A phenylalanine projected from a helix of the target, a DUF5333 domain-containing protein from Alphaproteobacteria, offering a flat, oily surface between basic side chains. The binder set against this site was an 89-residue minibinder.

Target sequence: MKPQLIKSLAIGLAAFAVMGASHTNPVLPPAAPTSTTTDSTLVKPGIKDNAEIFSRLLTVAIGSEIRDNCDTISARKFTVMFYVLGVMNYARKQGFSMDDMDAYRNTKSEQKRLSAATYAYLDKNGVNRDDPASYCPLGRTEIKNKSQIGKLLKSR

Starting binder sequence: MSKEERKERRERRREDEKQFLKILIDFLELILQEIDDFDEDDKEDAKKFLKQISDLFKEFLKNNPDDDDSEDDDRLYRLLKKVKRGIND

In silico complex, binder last:
Amino acid sequence: MKPQLIKSLAIGLAAFAVMGASHTNPVLPPAAPTSTTTDSTLVKPGIKDNAEIFSRLLTVAIGSEIRDNCDTISARKFTVMFYVLGVMNYARKQGFSMDDMDAYRNTKSEQKRLSAATYAYLDKNGVNRDDPASYCPLGRTEIKNKSQIGKLLKSR
Amino acid sequence: MSKEERKERRERRREDEKQFLKILIDFLELILQEIDDFDEDDKEDAKKFLKQISDLFKEFLKNNPDDDDSEDDDRLYRLLKKVKRGIND
């Protein structure tokens, strides 16, 4: 594998939850508000069925949205990397292979489910997605309260 | 579990751990590219990250004592030393 491809793979894994939170501004998050929950049959033992993994990815996704919109808050780069590595190691210890994780990362319905949960959290906590400045009070509260989200962030 | 199933499970675990080891190497290389720009918070976070990687590396070596995949093991070891030195400067 070329070194450039290896670096892209590592960056992609680190941005795994960020991509699910519409980092590239996918223009259309409209499908996310619908009940995009997966098929009616829970696939055992799929990554998508693990609430702990989803919760950790959601934490990263919310932190990423705050970083992208609030100019006075940045990400703690290595804390985020450490957190993502921890999610991958947790999944490995749950019996999921690296191939399983890669397949999950590329699953569009799971990306939409994560994006929907991200925006639901932001909306519930007073964020107006058309007003980037509205992200800052939430970010400051998360940092002050030392929540899992706040631990990934720092004030500039 | 049959003999064949145990062998197959062991081989899958080894392959999975080798893939994860390559990802750890990639993370350390990214850190080295940015290490000159680290502030004190970055250095503190990197120390925690290095401890976690070191612990995982020890686990992989323990799980595969006969597997002489020395190129990646040596590379990871050298990268850990370089990052640790850069953080302490």

Every structure and outcome here was a model's prediction of the interface, and none came from the laboratory.

That phenylalanine, Phe78, began a hydrophobic strip that continued through the target's Met81, Phe82, Leu85 and Met88 to Met98. The target's Arg76, Lys77 and Lys154 lay at one end, and its Arg92 and Asp99 at the other. The binder covered the strip with two helices. Each mutant was made from, and compared with, the best design so far, called the working design.

## Mutant 1: positions 30 and 60

The binder's replacements were leucine 30 to isoleucine and phenylalanine 60 to leucine. Leu30 had grazed the target's Ala10, and Phe60 had rested against its Arg92. The mutant was predicted to bind more tightly and became the working design. Ile30 reached the target's Met81, while Leu60 only brushed Arg92 and the binder's Leu56 settled against the target's Leu85. Fuller coverage of the strip probably helped, though neither replacement was tested alone.

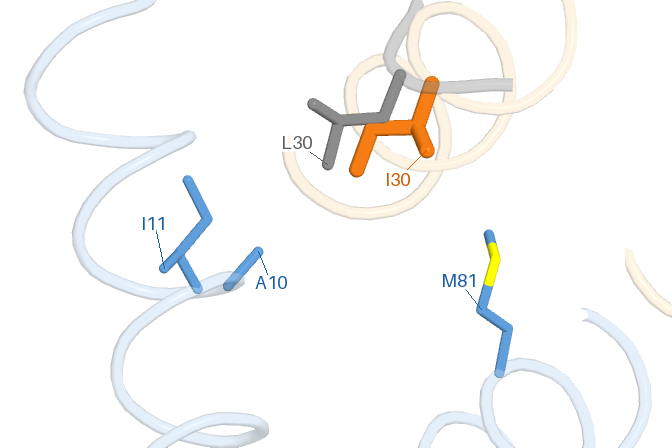
Leucine 30 to isoleucine near the target's Ala10, Ile11 and Met81, with the old side chain gray, the new one orange and target residues blue. These views use one predicted model apiece and draw its polar contacts as dashes; some don't hold up in repeat predictions, and the text doesn't count them.

## Mutant 2: positions 16 and 38

Next came aspartate 16 to glutamate and phenylalanine 38 to arginine. Asp16 had touched the target's Ser97 and Met98, hydrogen-bonding to the latter's backbone, and Phe38 had leaned on its Phe78. The pair came out ahead in the prediction and was kept. Glu16 preserved the hydrogen bond, while Arg38 made no lasting contact. The binder's Ile35 now met Phe78, and its Asp42 replaced Glu34 in a salt bridge with the target's Lys77, a rearrangement that may explain the gain.

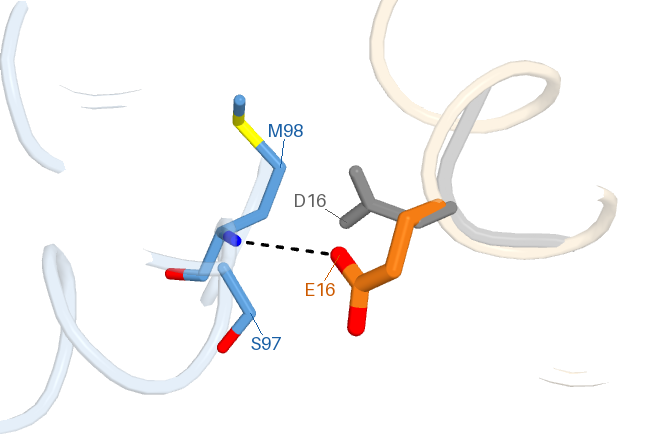
Aspartate 16 to glutamate beside the target's Ser97 and Met98, with the old binder overlaid on the new pose.

## Mutant 3: positions 20 and 31

This mutant changed phenylalanine 20 to glutamine and isoleucine 31 to valine. Phe20 had nestled among the target's Leu85, Asn89, Arg92 and Met98, and Ile31 against its Phe78. By the model, the result was far less likely to bind and could not be placed reliably. Losing nonpolar bulk at both ends of the strip was the likely cause.

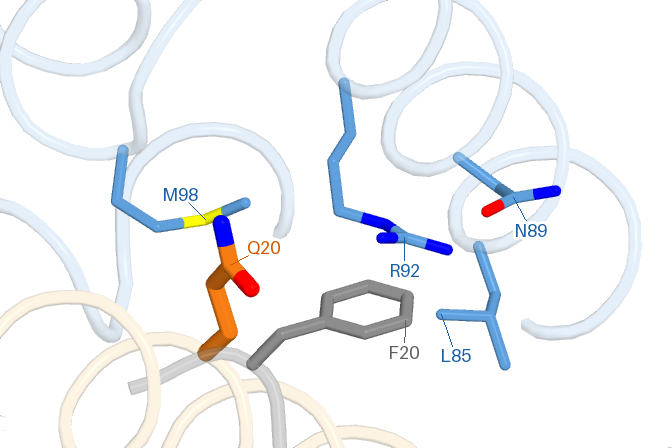
Phenylalanine 20 to glutamine, overlaid on the earlier pose, among the target's Leu85, Asn89, Arg92 and Met98.

## Mutant 4: position 19

The sole replacement was glutamine 19 to lysine, where the binder lay against the target's Met98. It was predicted to boost binding and was carried forward. Lys19 retained that contact and added a salt bridge to the target's Asp99. Lysine apparently suited the spot by offering a hydrocarbon stem to the methionine and a positive tip to the acid.

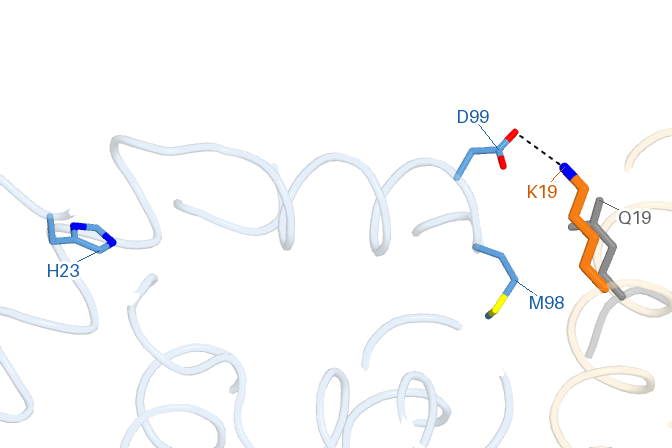
Glutamine 19 to lysine near the target's His23, Met98 and Asp99.

## Mutant 5: positions 17, 19 and 46

The replacements were glutamate 17 to glutamine, lysine 19 to arginine and alanine 46 to glycine. Glu17 had skimmed the target's Arg92, Lys19 had engaged its Met98 and Asp99, and Ala46 had touched its Phe78. The mutant fell far behind in the prediction, with no dependable docking. Arginine kept the charge, but glycine removed a contacting methyl group and may have loosened the second helix; the blame could not be apportioned.

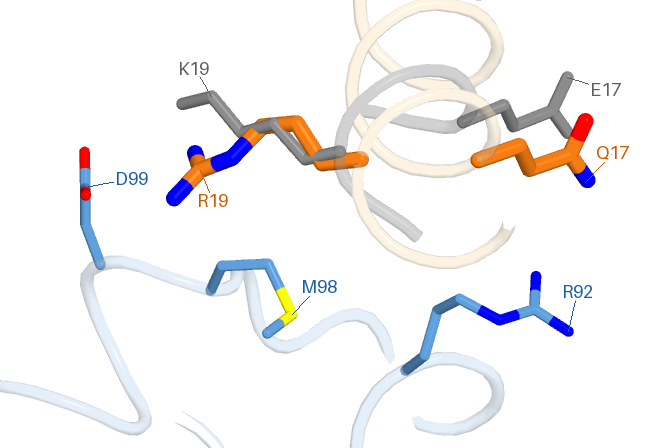
Lysine 19 to arginine and glutamate 17 to glutamine, with the target's Arg92, Met98 and Asp99.

## Mutant 6: positions 16 and 24

Here the binder changed from glutamate 16 to aspartate and from leucine 24 to glutamine. Glu16 had bonded to the target's Met98 backbone, near the like-charged Asp99, and Leu24 had contacted its Leu85. Predicted binding was about the same, so the working design stood. In a shifted pose, Asp16 kept the bond and paired with the target's Arg92, while Gln24 still met Leu85. The new salt bridge may have offset a less oily contact.

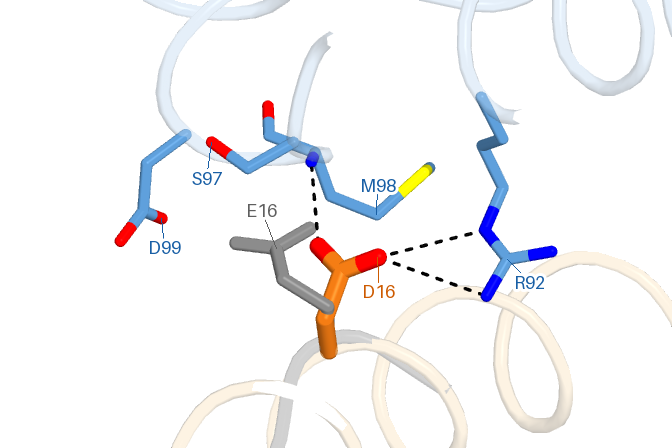
Glutamate 16 to aspartate near the target's Arg92, Ser97, Met98 and Asp99, with the old binder overlaid on the new pose.

## Mutant 7: position 68

A single replacement, aspartate 68 to valine, altered a binder loop residue that had no steady hold on the target. The mutant was predicted to bind much more weakly and was dropped. Val68 also stayed clear of the target, although the binder's Gln52 lost its hydrogen bond to the target's Phe82 backbone. Direct contacts did not explain the loss; an effect through the loop's shape was possible.

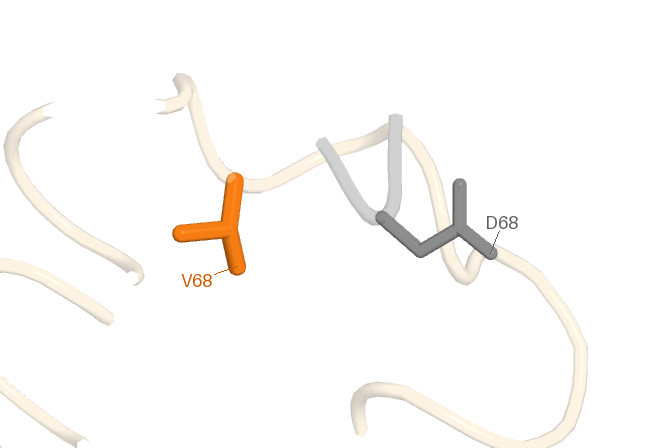
Aspartate 68 to valine, with the old binder overlaid on the new pose and no target residue close enough to draw.

## Mutant 8: positions 30 and 39

This mutant combined isoleucine 30 to leucine with aspartate 39 to glutamine. Ile30 had rested on the target's Met81, and Asp39 had formed a salt bridge with its Lys154. It was far inferior by the score, and its placement was uncertain. Leucine had allowed docking in the starting design, which cast suspicion on the lost charge.

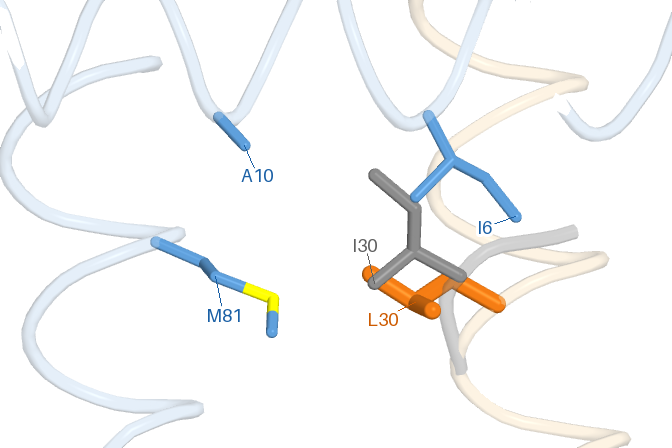
Isoleucine 30 to leucine near the target's Ile6, Ala10 and Met81.

## Mutant 9: positions 31 and 35

Two binder residues touching the target's Phe78 were shortened, isoleucine 31 to valine and isoleucine 35 to valine. Together they were predicted to diminish binding sharply. Both valines still reached the ring, but the binder's Asp45 and Gln52 lost their hydrogen bonds to the target. The smaller side chains perhaps seated the helices less snugly.

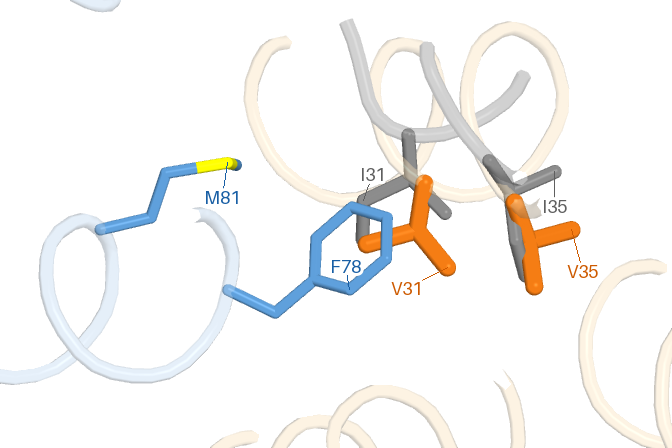
Isoleucine 31 to valine and isoleucine 35 to valine beside the target's Phe78 and Met81.

## Mutant 10: positions 26, 39 and 45

The replacements were aspartate 26 to valine, aspartate 39 to glutamine and aspartate 45 to tyrosine. Asp26 had made no stable contact, whereas Asp39 had paired with the target's Lys154, and Asp45 with its Arg76 while hydrogen-bonding to its Thr79. The model found this mutant much less likely to bind and gave it no trustworthy position. Stripping acids from opposite a basic patch probably cost it attraction.

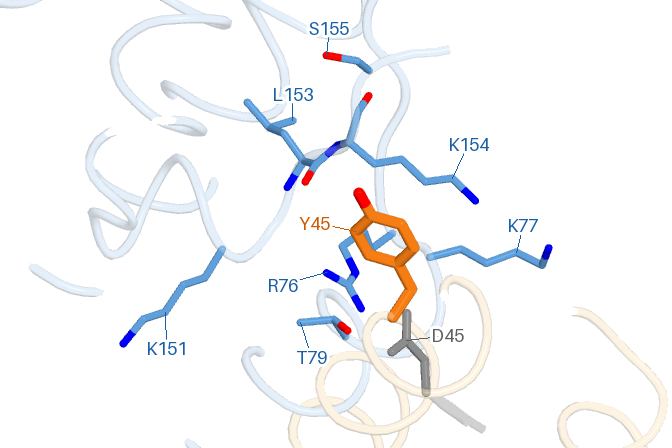
Aspartate 45 to tyrosine, overlaid on the earlier pose, near target residues including Arg76, Thr79 and Lys154.

## Mutant 11: positions 34, 45 and 62

This mutant carried glutamate 34 to histidine, aspartate 45 to glutamate and lysine 62 to glycine. Glu34 had contacted the target's Lys77 and Phe78, Asp45 its Arg76 and Thr79, and Lys62 nothing consistently. It came out far behind in the prediction. His34 retained only Phe78, Glu45 merely grazed Thr79, and Gly62 remained out of contact. Glutamate's failure to hold Arg76 suggested that length mattered as well as charge, though the other replacements clouded this reading.

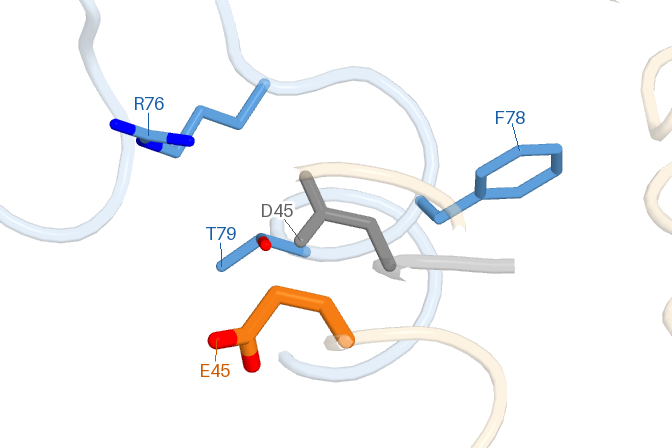
Aspartate 45 to glutamate beside the target's Arg76, Phe78 and Thr79.

## Mutant 12: positions 16, 45 and 60

The binder received glutamate 16 to aspartate, aspartate 45 to valine and leucine 60 to valine. The old residues had, respectively, met the target's Ser97 and Met98, bonded to its Arg76 and Thr79, and brushed its Arg92. Much weaker binding was predicted. Asp16 kept the backbone bond, Val60 lost touch, and Val45 lay against the target's Phe78 and Thr79 without polar bonds. Since Asp16 had been tolerated earlier, position 45 was the likelier culprit.

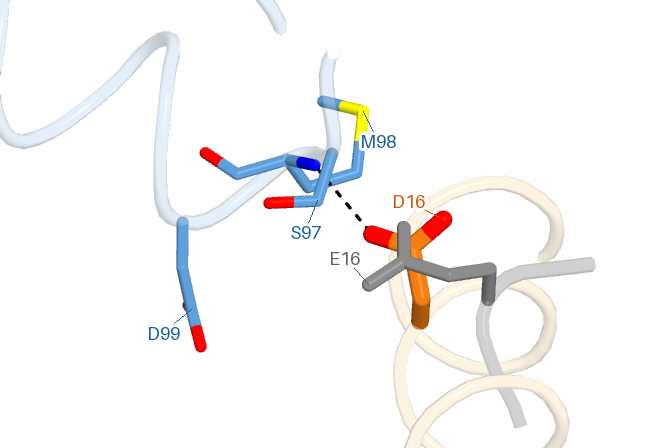
Glutamate 16 to aspartate near the target's Ser97, Met98 and Asp99.

## Mutant 13: positions 39 and 49

Aspartate 39 to serine was joined by phenylalanine 49 to tyrosine. Asp39 had paired with the target's Lys154, and Phe49 had covered its Met81, Phe82 and Leu85. The mutant proved greatly inferior by the score. The pose shifted, Ser39 scarcely reached Lys154, and Tyr49 left Met81 and Leu85 for the target's Phe78 and Thr79, while keeping Phe82. Both the lost charge and a hydroxyl in an oily site could have contributed.

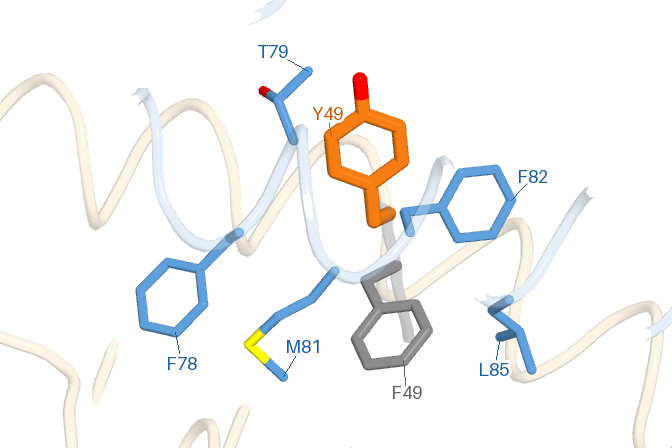
Phenylalanine 49 to tyrosine among the target's Phe78, Thr79, Met81, Phe82 and Leu85.

## Mutant 14: positions 27, 29 and 49

The replacements were phenylalanine 27 to asparagine, glutamate 29 to isoleucine and phenylalanine 49 to aspartate. Both rings had contacted the target's Met81 and Leu85, Phe49 also its Phe82, and Glu29 had skimmed its Met1. The combination was predicted to diminish binding severely, leaving no credible docking. Polar groups are costly to bury, and these faced the middle of the strip.

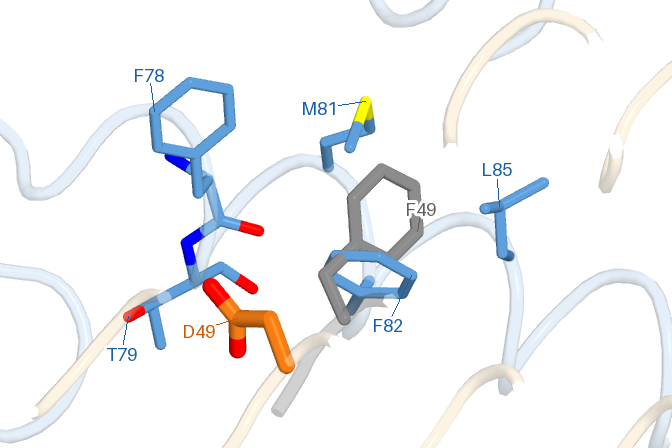
Phenylalanine 49 to aspartate among the target's Phe78, Thr79, Met81, Phe82 and Leu85.

## Mutant 15: positions 17 and 35

This mutant paired glutamate 17 to aspartate with isoleucine 35 to methionine. Glu17 had lightly touched the target's Arg92, and Ile35 had leaned on its Phe78. It came out roughly level in the prediction and was not adopted. Asp17 formed a salt bridge with Arg92, and Met35 maintained the ring contact. Both replacements conserved the chemistry, which plausibly explained the tie.

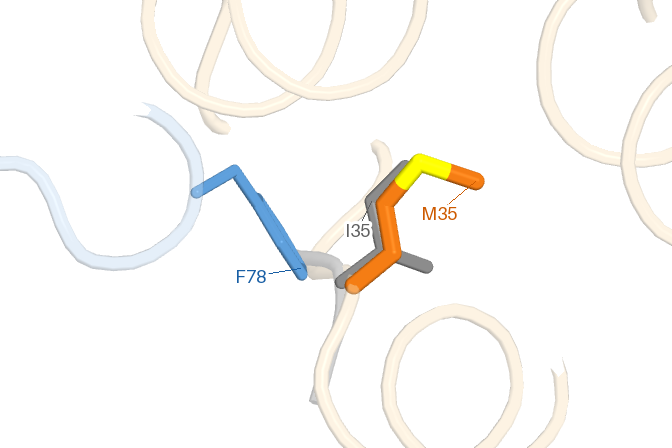
Isoleucine 35 to methionine beside the target's Phe78.

## Mutant 16: positions 16, 26 and 49

The replacements were glutamate 16 to serine, aspartate 26 to alanine and phenylalanine 49 to leucine. Glu16 had bonded to the target's Met98 backbone near Asp99, Asp26 had lacked a steady partner, and Phe49 had covered the target's Met81, Phe82 and Leu85. The mutant was predicted to bind more tightly and became the working design. Ser16 kept the bond without a negative charge, Ala26 grazed the target's Ile11 and Gly12, and Leu49 exchanged Leu85 for Phe78. The binder's Glu17 also paired with the target's Arg92. Reduced repulsion and a better nonpolar fit may both have helped.

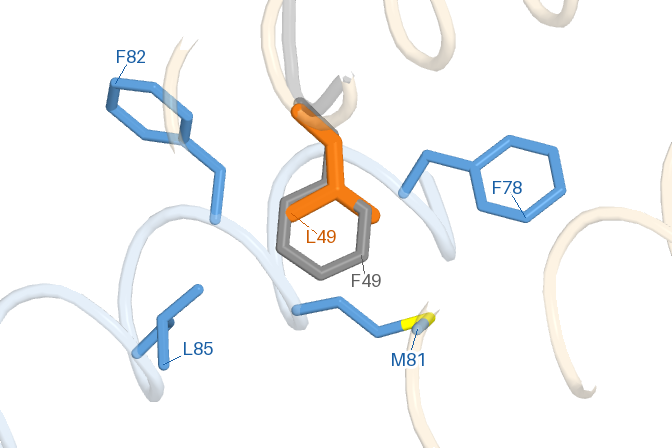
Phenylalanine 49 to leucine among the target's Phe78, Met81, Phe82 and Leu85.

## What the predictions favored

Mutant 16 was the best overall, far superior to the start by the score and with a confidently modelled interface. It differed from the start in carrying Ser16, Lys19, Ala26, Ile30, Arg38, Leu49 and Leu60.

Final binder sequence: MSKEERKERRERRRESEKKFLKILIAFLEIILQEIDDRDEDDKEDAKKLLKQISDLFKELLKNNPDDDDSEDDDRLYRLLKKVKRGIND

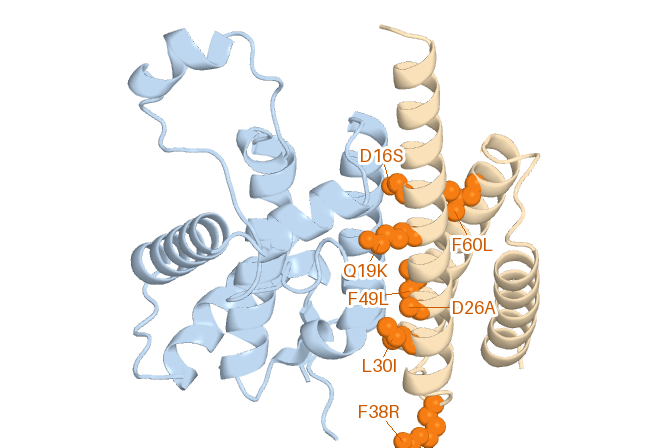
The final complex, with the target pale blue, the binder pale orange and side chains that differ from the start as orange spheres.

The predictions favored nonpolar cover along the target's strip: the binder's Ile31, Ile35 and Ala46 around Phe78, its Phe27, Ile30 and Leu49 over Met81, and its Phe20 between Leu85 and Met98. They also favored complementary charges at the ends, with the binder's Asp39, Asp42 and Asp45 facing Lys154, Lys77 and Arg76, its Glu17 and Glu59 facing Arg92, and its Lys19 facing Asp99. Binder position 16 suited a side chain able to accompany a hydrogen bond to the target's Met98 backbone, with no need for a charge.

The changes to avoid in the binder were polar residues at 20, 27 or 49, valines at 31 and 35 together, replacement of the aspartates at 39 and 45, and valine at 68. Most of these were tested only in combination, so the evidence spoke more firmly about regions than about single residues.